# Side-chain changes in a minibinder against a MarR family regulator

The target is a DNA-binding transcriptional regulator of the MarR family from Kribbella, and the sequence used here may represent just one domain. The site is mostly helical, with a few loop residues, and it mixes hydrophobic and aromatic side chains with charged ones. The binder is a helical miniprotein of 70 residues.

Target sequence: MTTDQTQWPLEAPASGADVLVALRFADRAARKAVSEELAGTGLHTGQELVLAKLLHLGSLPVAKLAKVLDVEVPTATKTTQRMEAAGLVRRVKNSTDARQVSIELTERGTELAQTVQEVFDRAGRRALSALTPEDRRVLRNLLWTITTTLEPDSHE

Starting binder sequence: SDEELAKFLLERIKKYVEKAKKNPKLEDFAYDAFFDIGKVFKILLKESDSPIIKEYYKEFKQLLKDFKNQ

This is the structural model for those sequences.
Amino acid sequence: MTTDQTQWPLEAPASGADVLVALRFADRAARKAVSEELAGTGLHTGQELVLAKLLHLGSLPVAKLAKVLDVEVPTATKTTQRMEAAGLVRRVKNSTDARQVSIELTERGTELAQTVQEVFDRAGRRALSALTPEDRRVLRNLLWTITTTLEPDSHE
Amino acid sequence: SDEELAKFLLERIKKYVEKAKKNPKLEDFAYDAFFDIGKVFKILLKESDSPIIKEYYKEFKQLLKDFKNQ
């Protein structure tokens, strides 16, 4: 039996399937890093994503918020009700349809949402800490190349 | 440069908005794109005083406002 040593980085040619698996593992690891950083903040499960979505998207009706959170409307409603009771969000009339009620951040909610943004920044630095600035630039460009190649209207 | 990245991201979001106008099934994707690209803009603005990046972000926010009002 021969002993085979695998050294990183690997020298073997990369296949398309190999690369896509690596991408999936990297994404999963990055999501875990964010989750670990969030655990240190004391935020309740689910509230951090609501805070982040409202920070970057502005006020949203509960139904739209549910869609962007990828949860059912009753789940979004219960979460926003708890956050309203905690003073993190408020209900306002929708600016384009006064019959709709939208959820927006309070000042306290905005401060907490900025903490969540800092978690994203910190997790990103941790995830990429083994990469040089040049590696990061190349990786970002390669990932966008994959993205734009696969979009239906991205052909040159 | 960070200004080139900001411009690239602004052009990406314009494309996603146009696609969502033509196909309502892409609306949720466009919202996801605004969210993710918005996070990158906030990092760029924290790390830079560039008037060009600030102007791109202003345009980005206007695009989001218009998109939400459709």
């Amino acid at each position: 039996m021969t002993t085979d040593q695998t050294q990183w980085p690997l020298e073997a040619p990369a296949s398309g399937a190999d690369v896509l698996v690596a991408l999936r593992f990297a994404d999963r690891a990055a999501r875990k890093a964010v989750s670990e950083e969030l655990a240190g903040t004391g935020l309740h499960t689910g509230q951090e994503l609501v805070l982040a979505k409202l920070l970057h998207l502005g006020s949203l009706p509960v139904a739209k918020l549910a869609k962007v959170l990828d949860v059912e409307v009753p789940t979004a409603t219960k979460t926003t009700q708890r956050m309203e009771a905690a003073g993190l969000v408020r209900r306002v009339k929708n600016s384009t349809d006064a019959r709709q009620v939208s959820i927006e951040l309070t000042e306290r909610g905005t401060e907490l949402a900025q903490t969540v943004q800092e978690v994203f920044d910190r997790a990103g630095r941790r995830a990429l800490s083994a990469l040089t600035p040049e590696d990061r630039r190349v990786l970002r460009n390669l990932l966008w190349t994959i993205t734009t190649t696969l979009e239906p209207d991205s052909h040159e | 440069s960070d200004e080139e990245l900001a411009k690239f991201l602004l052009e990406r979001i314009k494309k996603y908005v146009e696609k969502a106008k033509k196909n309502p099934k892409l609306e949720d994707f466009a919202y996801d794109a605004f969210f993710d690209i918005g996070k990158v803009f906030k990092i760029l603005l924290k790390e830079s005083d560039s008037p060009i990046i600030k102007e791109y972000y202003k345009e980005f926010k206007q695009l989001l406002k218009d998109f939400k009002n459709q």

All the structures and binding effects described here are computer predictions, and none is a laboratory measurement.

At the start, the binder's first helix runs past target Arg140, Trp144 and Glu151. Its second helix covers the target from Ala52 to Leu57 and also reaches Lys64, Val68, Phe120 and Asp121. The third helix meets target Leu57 and Ser59. Every change is made in the binder, and each mutant is compared with the running best, initially the starting design.

## Phe8 to Met and Tyr31 to Phe

What happens when Phe8 becomes Met and Tyr31 becomes Phe? Predicted affinity decreases sharply, and both changes are dropped.

In the first helix, Phe8 rests against target Trp144, which Met only grazes, so a useful aromatic pairing may be lost. In the second, Phe31 keeps the tyrosine's contacts with target Leu57, Lys64 and Val68. The contacts reveal no cost for removing the hydroxyl, but the pair does not tell us which change is responsible.

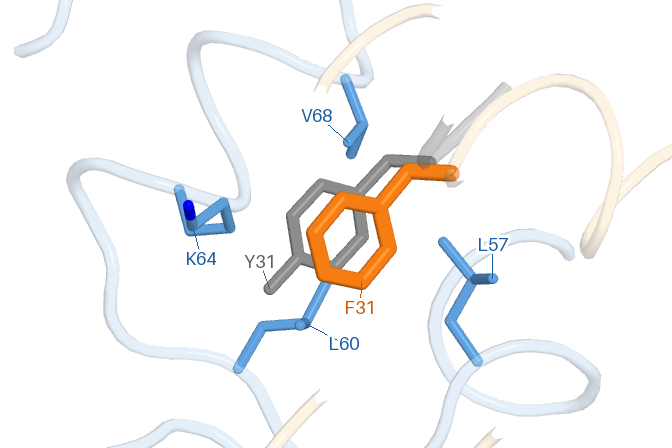
Tyr31 to Phe beside target Leu57, Lys64 and Val68, with the old side chain in gray, the new one in orange and target residues in blue. Only one of the repeated predictions is pictured each time, with dashes for its possible hydrogen bonds; the description keeps to bonds found in a majority of the models.

## Arg12 to Lys and Lys42 to Gln

How does the binder respond to Arg12 to Lys with Lys42 to Gln? Predicted binding is essentially unchanged, so the starting design remains the running best.

Like arginine, Lys12 lies along target Trp144, but it trades the salt bridge with Glu151 for a hydrogen bond to Thr148, perhaps an even exchange. Gln42, in the second helix, touches target His56 just as the lysine does.

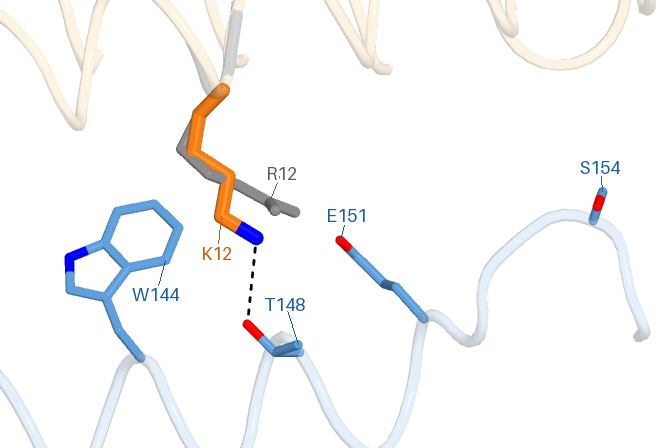
Arg12 to Lys near target Trp144, Thr148 and Glu151.

## Arg12 to Ile and Phe35 to Ile

What if isoleucine replaces both Arg12 and Phe35? The predicted effect is strongly negative, and the mutant is set aside.

No reliable bound arrangement emerges, so only the old contacts can guide us. Phe35, midway along the second helix, nestles among target Ala52, Lys53, His56 and Leu57, and a smaller, branched side chain probably covers that patch poorly. Ile12 also lacks the charge to pair with target Glu151.

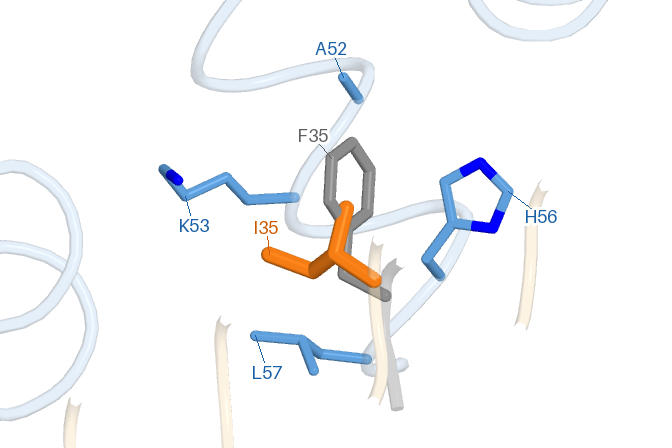
Phe35 to Ile with target Ala52, Lys53, His56 and Leu57.

## Asp36 to Asn and Gly38 to Asp

Which way do Asp36 to Asn and Gly38 to Asp move the design? Predicted affinity increases, and this mutant becomes the running best, carrying both changes forward.

Gly38, in the second helix, has no side chain and hardly reaches target His56. Aspartate lies against that histidine and hydrogen bonds to it, which plausibly accounts for the gain. Position 36 has no lasting target contact in either form, though an indirect contribution is possible.

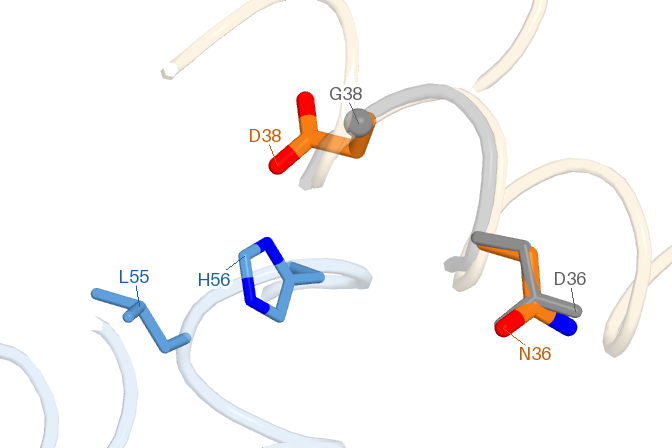
Gly38 to Asp and Asp36 to Asn, shown with target Leu55 and His56.

## Leu9 to Val and Asp28 to Glu

What comes of shortening Leu9 to Val while lengthening Asp28 to Glu? Predicted binding is reduced, and neither change is kept.

Glu28, early in the second helix, makes fuller contact with target Lys67, but Val9 nearly loses the leucine's contact with Trp144. Further along the second helix, contacts with target His56, Phe120 and Asp121 also slip. These losses seem to outweigh the longer reach at position 28.

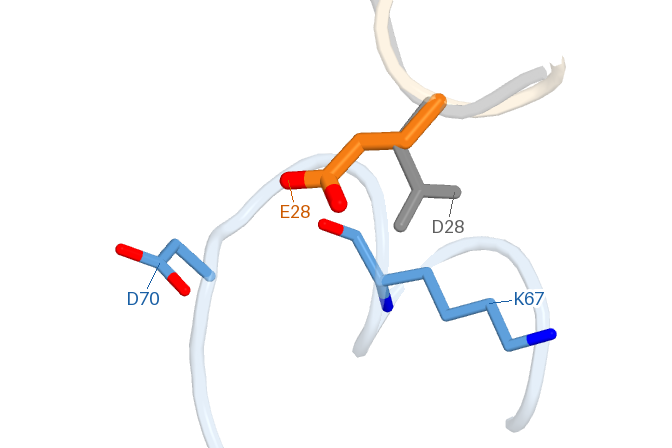
Asp28 to Glu near target Lys67 and Asp70.

## Tyr16 to Ala and Phe35 to Arg

How does a mutant with Tyr16 to Ala and Phe35 to Arg fare? Its predicted affinity is far lower, and the running best stands.

The mutant cannot be placed on the target with confidence. Tyr16, in the first helix, leans on target Glu151 and hydrogen bonds to it, while alanine is too short for either role. Arg35 would bring a positive charge beside target Lys53, in a spot previously filled by a nonpolar ring. Either change could be damaging.

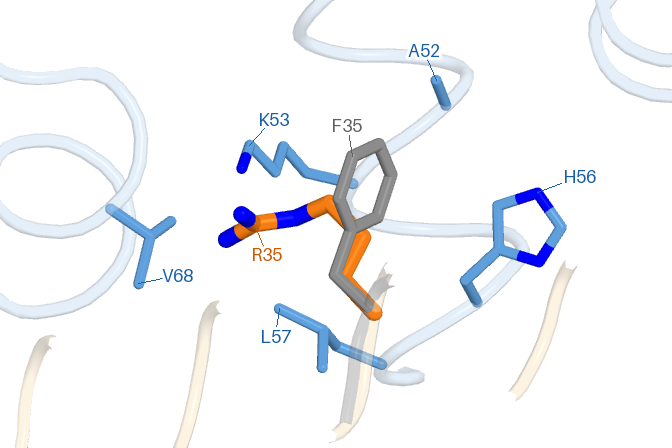
Phe35 to Arg, laid onto the earlier design's pose, among target Ala52, Lys53, His56 and Leu57.

## Tyr31 to Asp and Ile43 to Lys

What follows from Tyr31 to Asp together with Ile43 to Lys? Predicted binding is greatly reduced, so both are discarded.

The prediction settles on no trustworthy complex. Tyr31 covers target Leu57 and Val68, greasy neighbors that probably suit a short, charged aspartate badly. Ile43, late in the second helix, touches target Asp121. Lysine could in principle pair with that acid, but its own effect cannot be separated here.

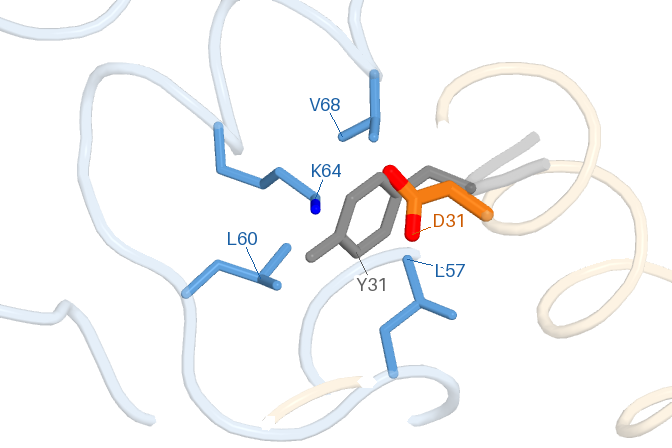
Tyr31 to Asp with target Leu57, Lys64 and Val68.

## Lys39 to Met and Ile43 to Asn

Does changing Lys39 to Met and Ile43 to Asn make a difference? Predicted affinity stays about level, and the running best is retained.

Met39, in the second helix, keeps the lysine's contacts with target His56 and Phe120 and adds Gln117, suggesting that a long, flexible chain serves here even without a charge. Asn43 hydrogen bonds to target Asp121, and binder Lys46 forms a salt bridge with the same residue. These new polar links bring no net predicted gain.

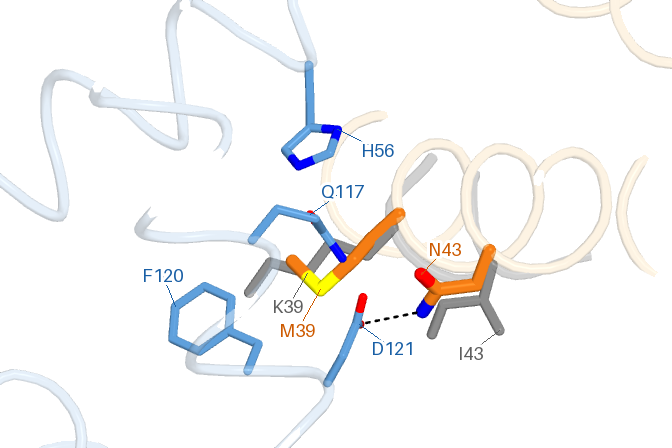
Lys39 to Met and Ile43 to Asn near target His56, Gln117, Phe120 and Asp121.

## Phe8 to Ser and Arg12 to Glu

What do Phe8 to Ser and Arg12 to Glu do together? Predicted affinity falls steeply, and the changes go no further.

Neither new residue holds a stable contact with the target. Serine offers no ring to target Trp144, and glutamate probably repels Glu151, the arginine's former partner. Binder Leu9, Tyr16 and Lys19 lose contacts too, as though much of the first helix has let go.

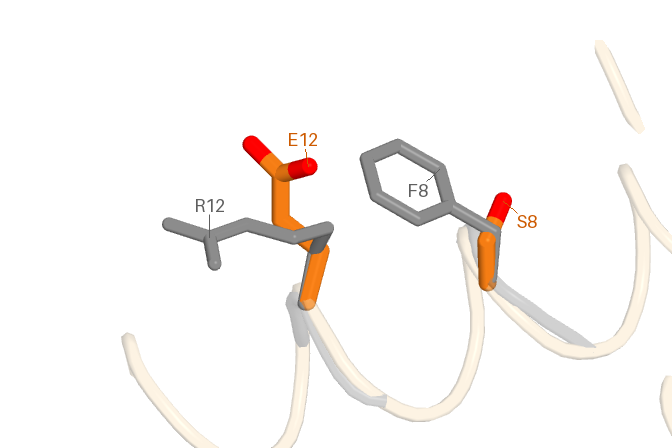
Arg12 to Glu and Phe8 to Ser, with the old binder laid onto the new pose and no target residue near enough to draw.

## Lys19 to Arg and Phe34 to Leu

What is the result of Lys19 to Arg with Phe34 to Leu? The predicted effect is roughly neutral, and neither is adopted.

Near the end of the first helix, Lys19 hydrogen bonds to the backbone of target Pro152, whereas arginine forms a salt bridge with Asp153. One polar link appears to substitute for another. Position 34, in the second helix, only skims target Leu57 with either side chain.

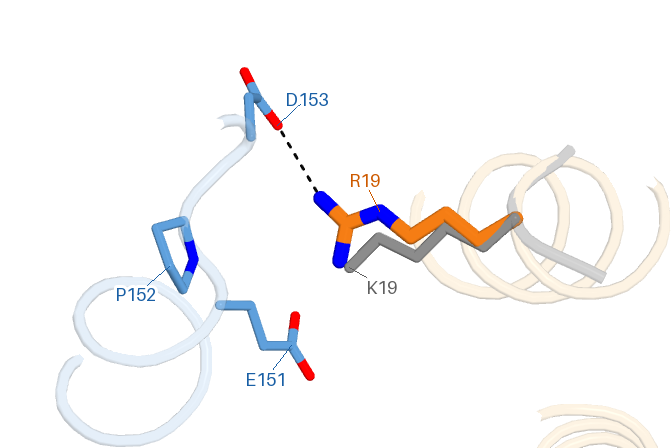
Lys19 to Arg beside target Glu151, Pro152 and Asp153.

## Glu27 to Phe and Phe35 to Ile

Where do Glu27 to Phe and Phe35 to Ile leave the design? Predicted affinity is much lower, and the running best holds.

The binder has no dependable placement on the target. Phenylalanine cannot make the salt bridge that Glu27, at the start of the second helix, forms with target Lys64. All three mutants that replace Phe35 lose a well-defined complex, which points to that ring as an anchor, although each also carries another change.

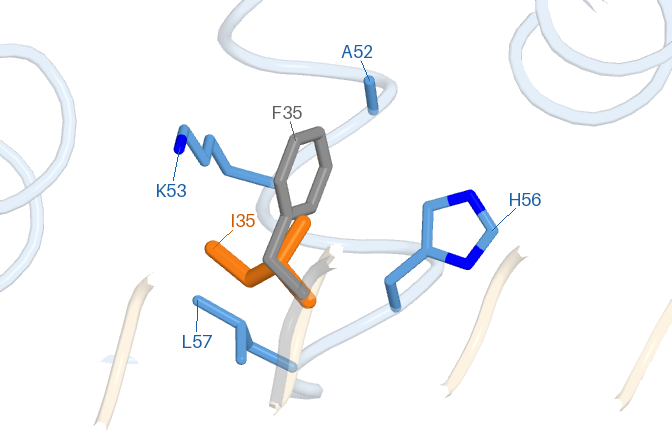
Phe35 to Ile, superimposed on the earlier design's pose, with target Ala52, Lys53, His56 and Leu57.

## Lys19 to Leu and Lys39 to Met

What happens on swapping Lys19 to Leu and Lys39 to Met? Predicted binding is about the same, and both lysines stay.

Leu19 gives up the hydrogen bond to target Pro152 and only brushes the loop there, while Met39 preserves the contacts with His56 and Phe120. Binder Lys22 reaches target Ser154, and Lys46 pairs with Asp121. These additions may compensate, or the bond from position 19 may simply matter little.

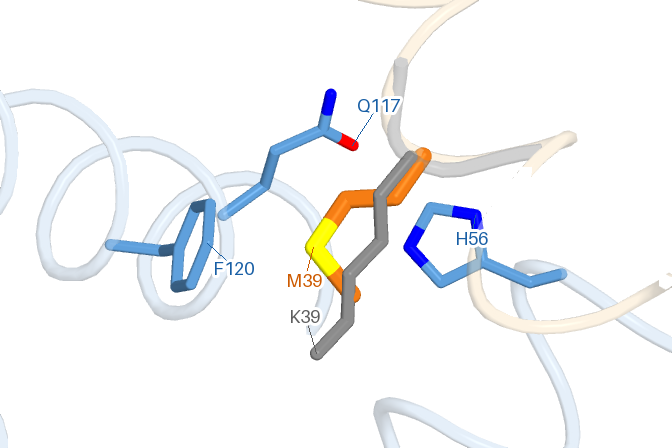
Lys39 to Met with target His56, Gln117 and Phe120.

## Leu5 to Val and Lys39 to Asp

How do Leu5 to Val and Lys39 to Asp affect the binder? Predicted affinity decreases, so this pair is left behind.

Leu5, near the start of the first helix, lies against target Arg140, which valine scarcely reaches. Asp39 still touches target His56 and hydrogen bonds to Gln117, but loses Phe120. Both side chains are shorter, and the new polar contacts apparently fail to repay the lost nonpolar surface.

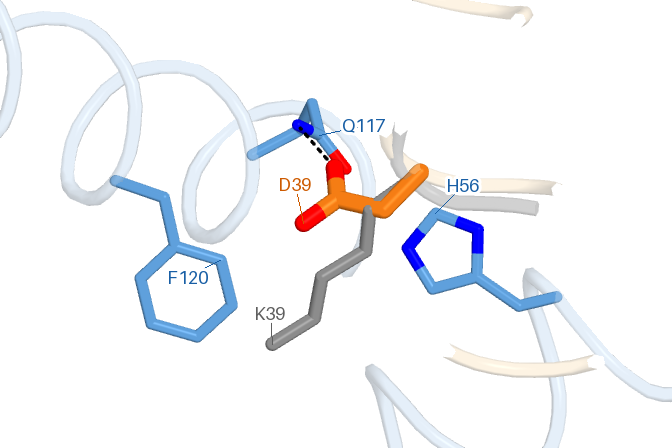
Lys39 to Asp near target His56, Gln117 and Phe120.

## Tyr16 to Lys and Lys68 to Arg

What does Tyr16 to Lys bring when paired with Lys68 to Arg? The predicted effect is negative, and the running best is unaltered.

Lys16 forms a salt bridge with target Glu151. In the third helix, Arg68 keeps the hydrogen bonds to the backbone of target Leu57 and Ser59 and adds contact with Gly58 and Leu60. However, binder Phe8 leaves target Trp144 and Lys39 leaves Phe120. Attractive local contacts may come at the price of a poorer fit elsewhere.

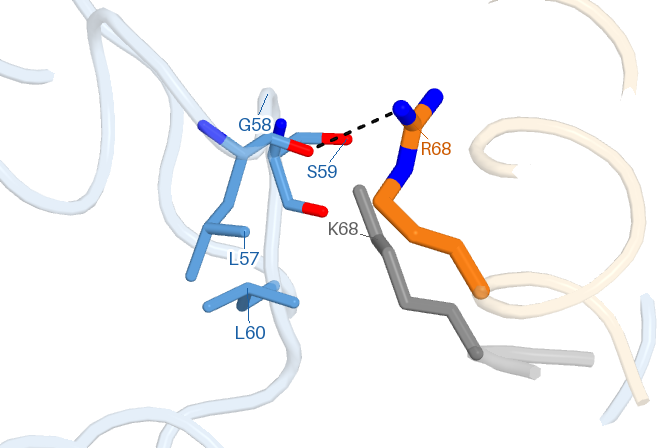
Lys68 to Arg along target Leu57, Gly58, Ser59 and Leu60.

## Tyr16 to Phe and Glu27 to Arg

What if Tyr16 becomes Phe and Glu27 becomes Arg? Predicted affinity is lower, and the mutant is not taken forward.

Without the hydroxyl, Phe16 cannot hydrogen bond to target Glu151 and makes no persistent target contact. Arg27 puts a positive charge close to target Lys64, where glutamate supplies a negative one. The missing bond and the likely repulsion could both contribute.

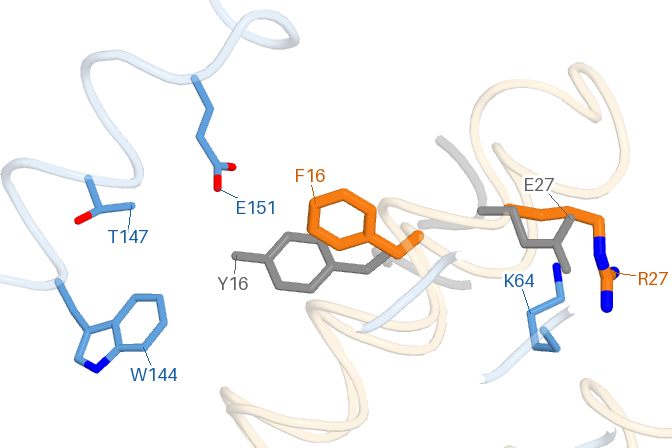
Tyr16 to Phe and Glu27 to Arg, shown with target Lys64, Trp144 and Glu151.

## Asp38 to Gln and Lys39 to Leu

How do the neighboring changes Asp38 to Gln and Lys39 to Leu play out? Predicted affinity drops a long way, and both are rejected.

The bound position becomes uncertain. Both original residues touch target His56, and longer glutamine or branched leucine may fit awkwardly around it. Lost charge alone seems an unlikely explanation, since the binder docks with Gly38 or Met39.

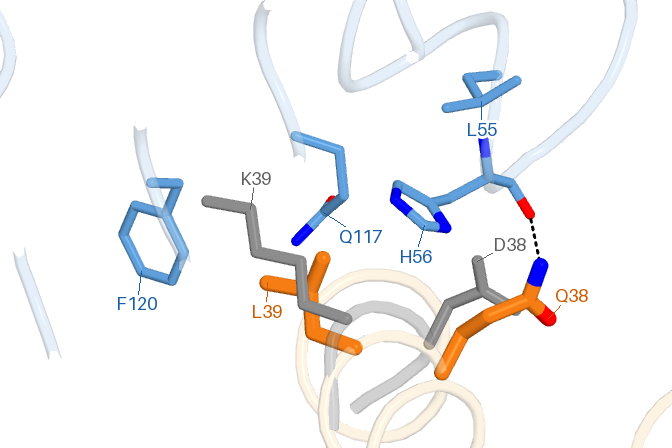
Asp38 to Gln and Lys39 to Leu near target His56, Gln117 and Phe120.

## Phe8 to Pro and Glu27 to Trp

What is the effect of Phe8 to Pro alongside Glu27 to Trp? Predicted binding is reduced, leaving the running best in place.

Neither replacement engages the target consistently, so the ring contact with target Trp144 and the salt bridge with Lys64 both disappear. Proline lacks a backbone NH and may also disturb the first helix, where Leu9 and Lys19 lose contacts. A salt bridge from binder Asp32 to target Lys53 appears, but seemingly cannot compensate.

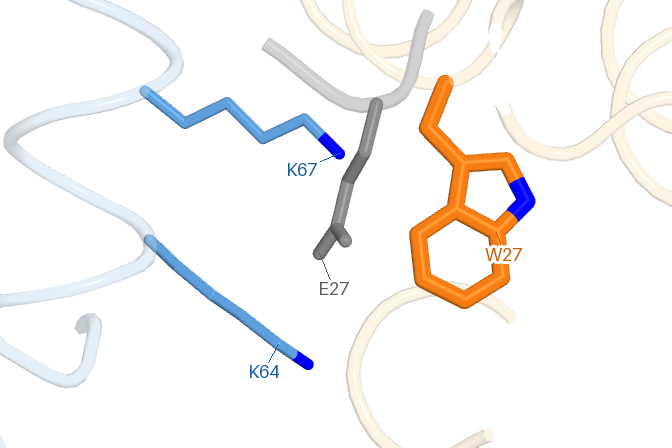
Glu27 to Trp near target Lys64 and Lys67.

## Leu5 to Tyr and Ile37 to Phe

How does the design fare with Leu5 to Tyr and Ile37 to Phe? Predicted binding is improved, and the mutant takes over as the running best with both changes.

Tyr5 keeps the contact with target Arg140 and extends to Trp144, both touching it and hydrogen bonding to it. From the second helix, Phe37 also reaches Trp144, whereas isoleucine has no regular target partner. Binder Leu9 and Arg12 lose contact with the tryptophan. Aromatic rings probably enclose it better, though the two changes' shares are unknown.

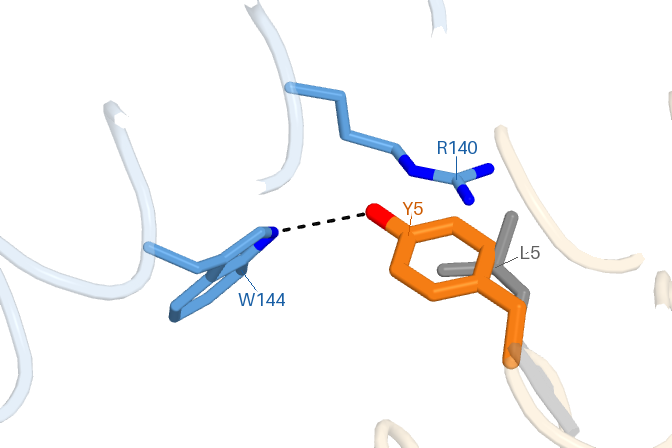
Leu5 to Tyr beside target Arg140 and Trp144.

## Asp32 to Asn and Lys39 to Met

What do Asp32 to Asn and Lys39 to Met do to this design? Predicted affinity is virtually unchanged, so neither is kept.

In the second helix, Asn32 hydrogen bonds to target Lys53, which the aspartate only just touches. Met39 retains target His56 and Phe120 and adds Gln117. Meanwhile, binder Asp28 loses its salt bridge with target Lys67, so gains and losses may cancel.

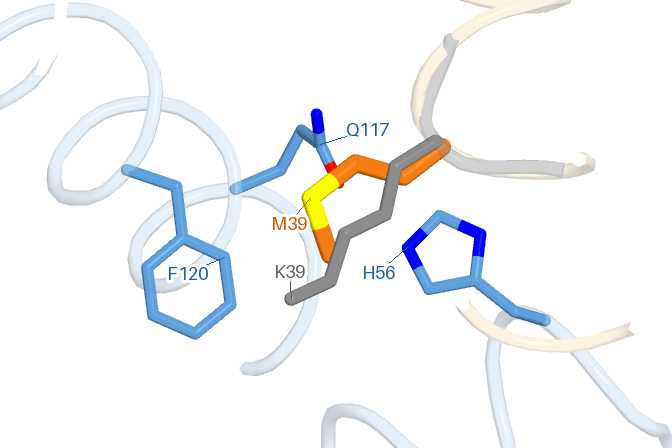
Lys39 to Met among target His56, Gln117 and Phe120.

## The overall best design

The best design combines Leu5 to Tyr, Asp36 to Asn, Ile37 to Phe and Gly38 to Asp. Its predicted affinity is much higher than that of the starting design, and its interface is modelled with confidence.

Final binder sequence: SDEEYAKFLLERIKKYVEKAKKNPKLEDFAYDAFFNFDKVFKILLKESDSPIIKEYYKEFKQLLKDFKNQ

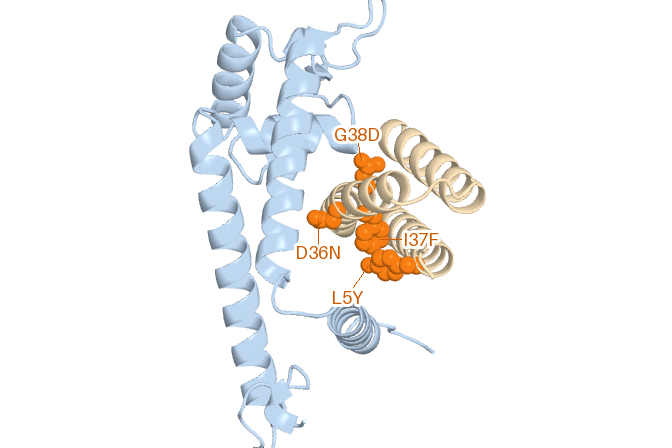
The whole final complex, with the target in pale blue, the binder in pale orange and the side chains that differ from the start as orange spheres.

## What this target wants from a binder

Because the changes come in pairs, preferences at single positions are inferences. The predictions favor aromatic side chains in two areas: binder Tyr5, Phe8 and Phe37 around target Trp144, and binder Tyr31 and Phe35 over the surface around target Leu57. At target His56, they favor a short hydrogen-bonding partner, Asp38, next to a long, unbranched lysine or methionine at position 39 that also reaches target Phe120.

Around these areas, the predictions favor matched polar groups: Tyr16 and a positive residue at position 12 near target Glu151, and Glu27 opposite target Lys64. Binder positions 19, 32, 34, 42 and 43 each accept at least one alternative with little predicted effect.

The predictions argue against replacing Phe8, Tyr16, Tyr31 or Phe35, shortening side chains at positions 5, 9 and 39, and facing target Glu151 or Lys64 with a like charge. They also give little reason to add a polar contact at the expense of the existing fit.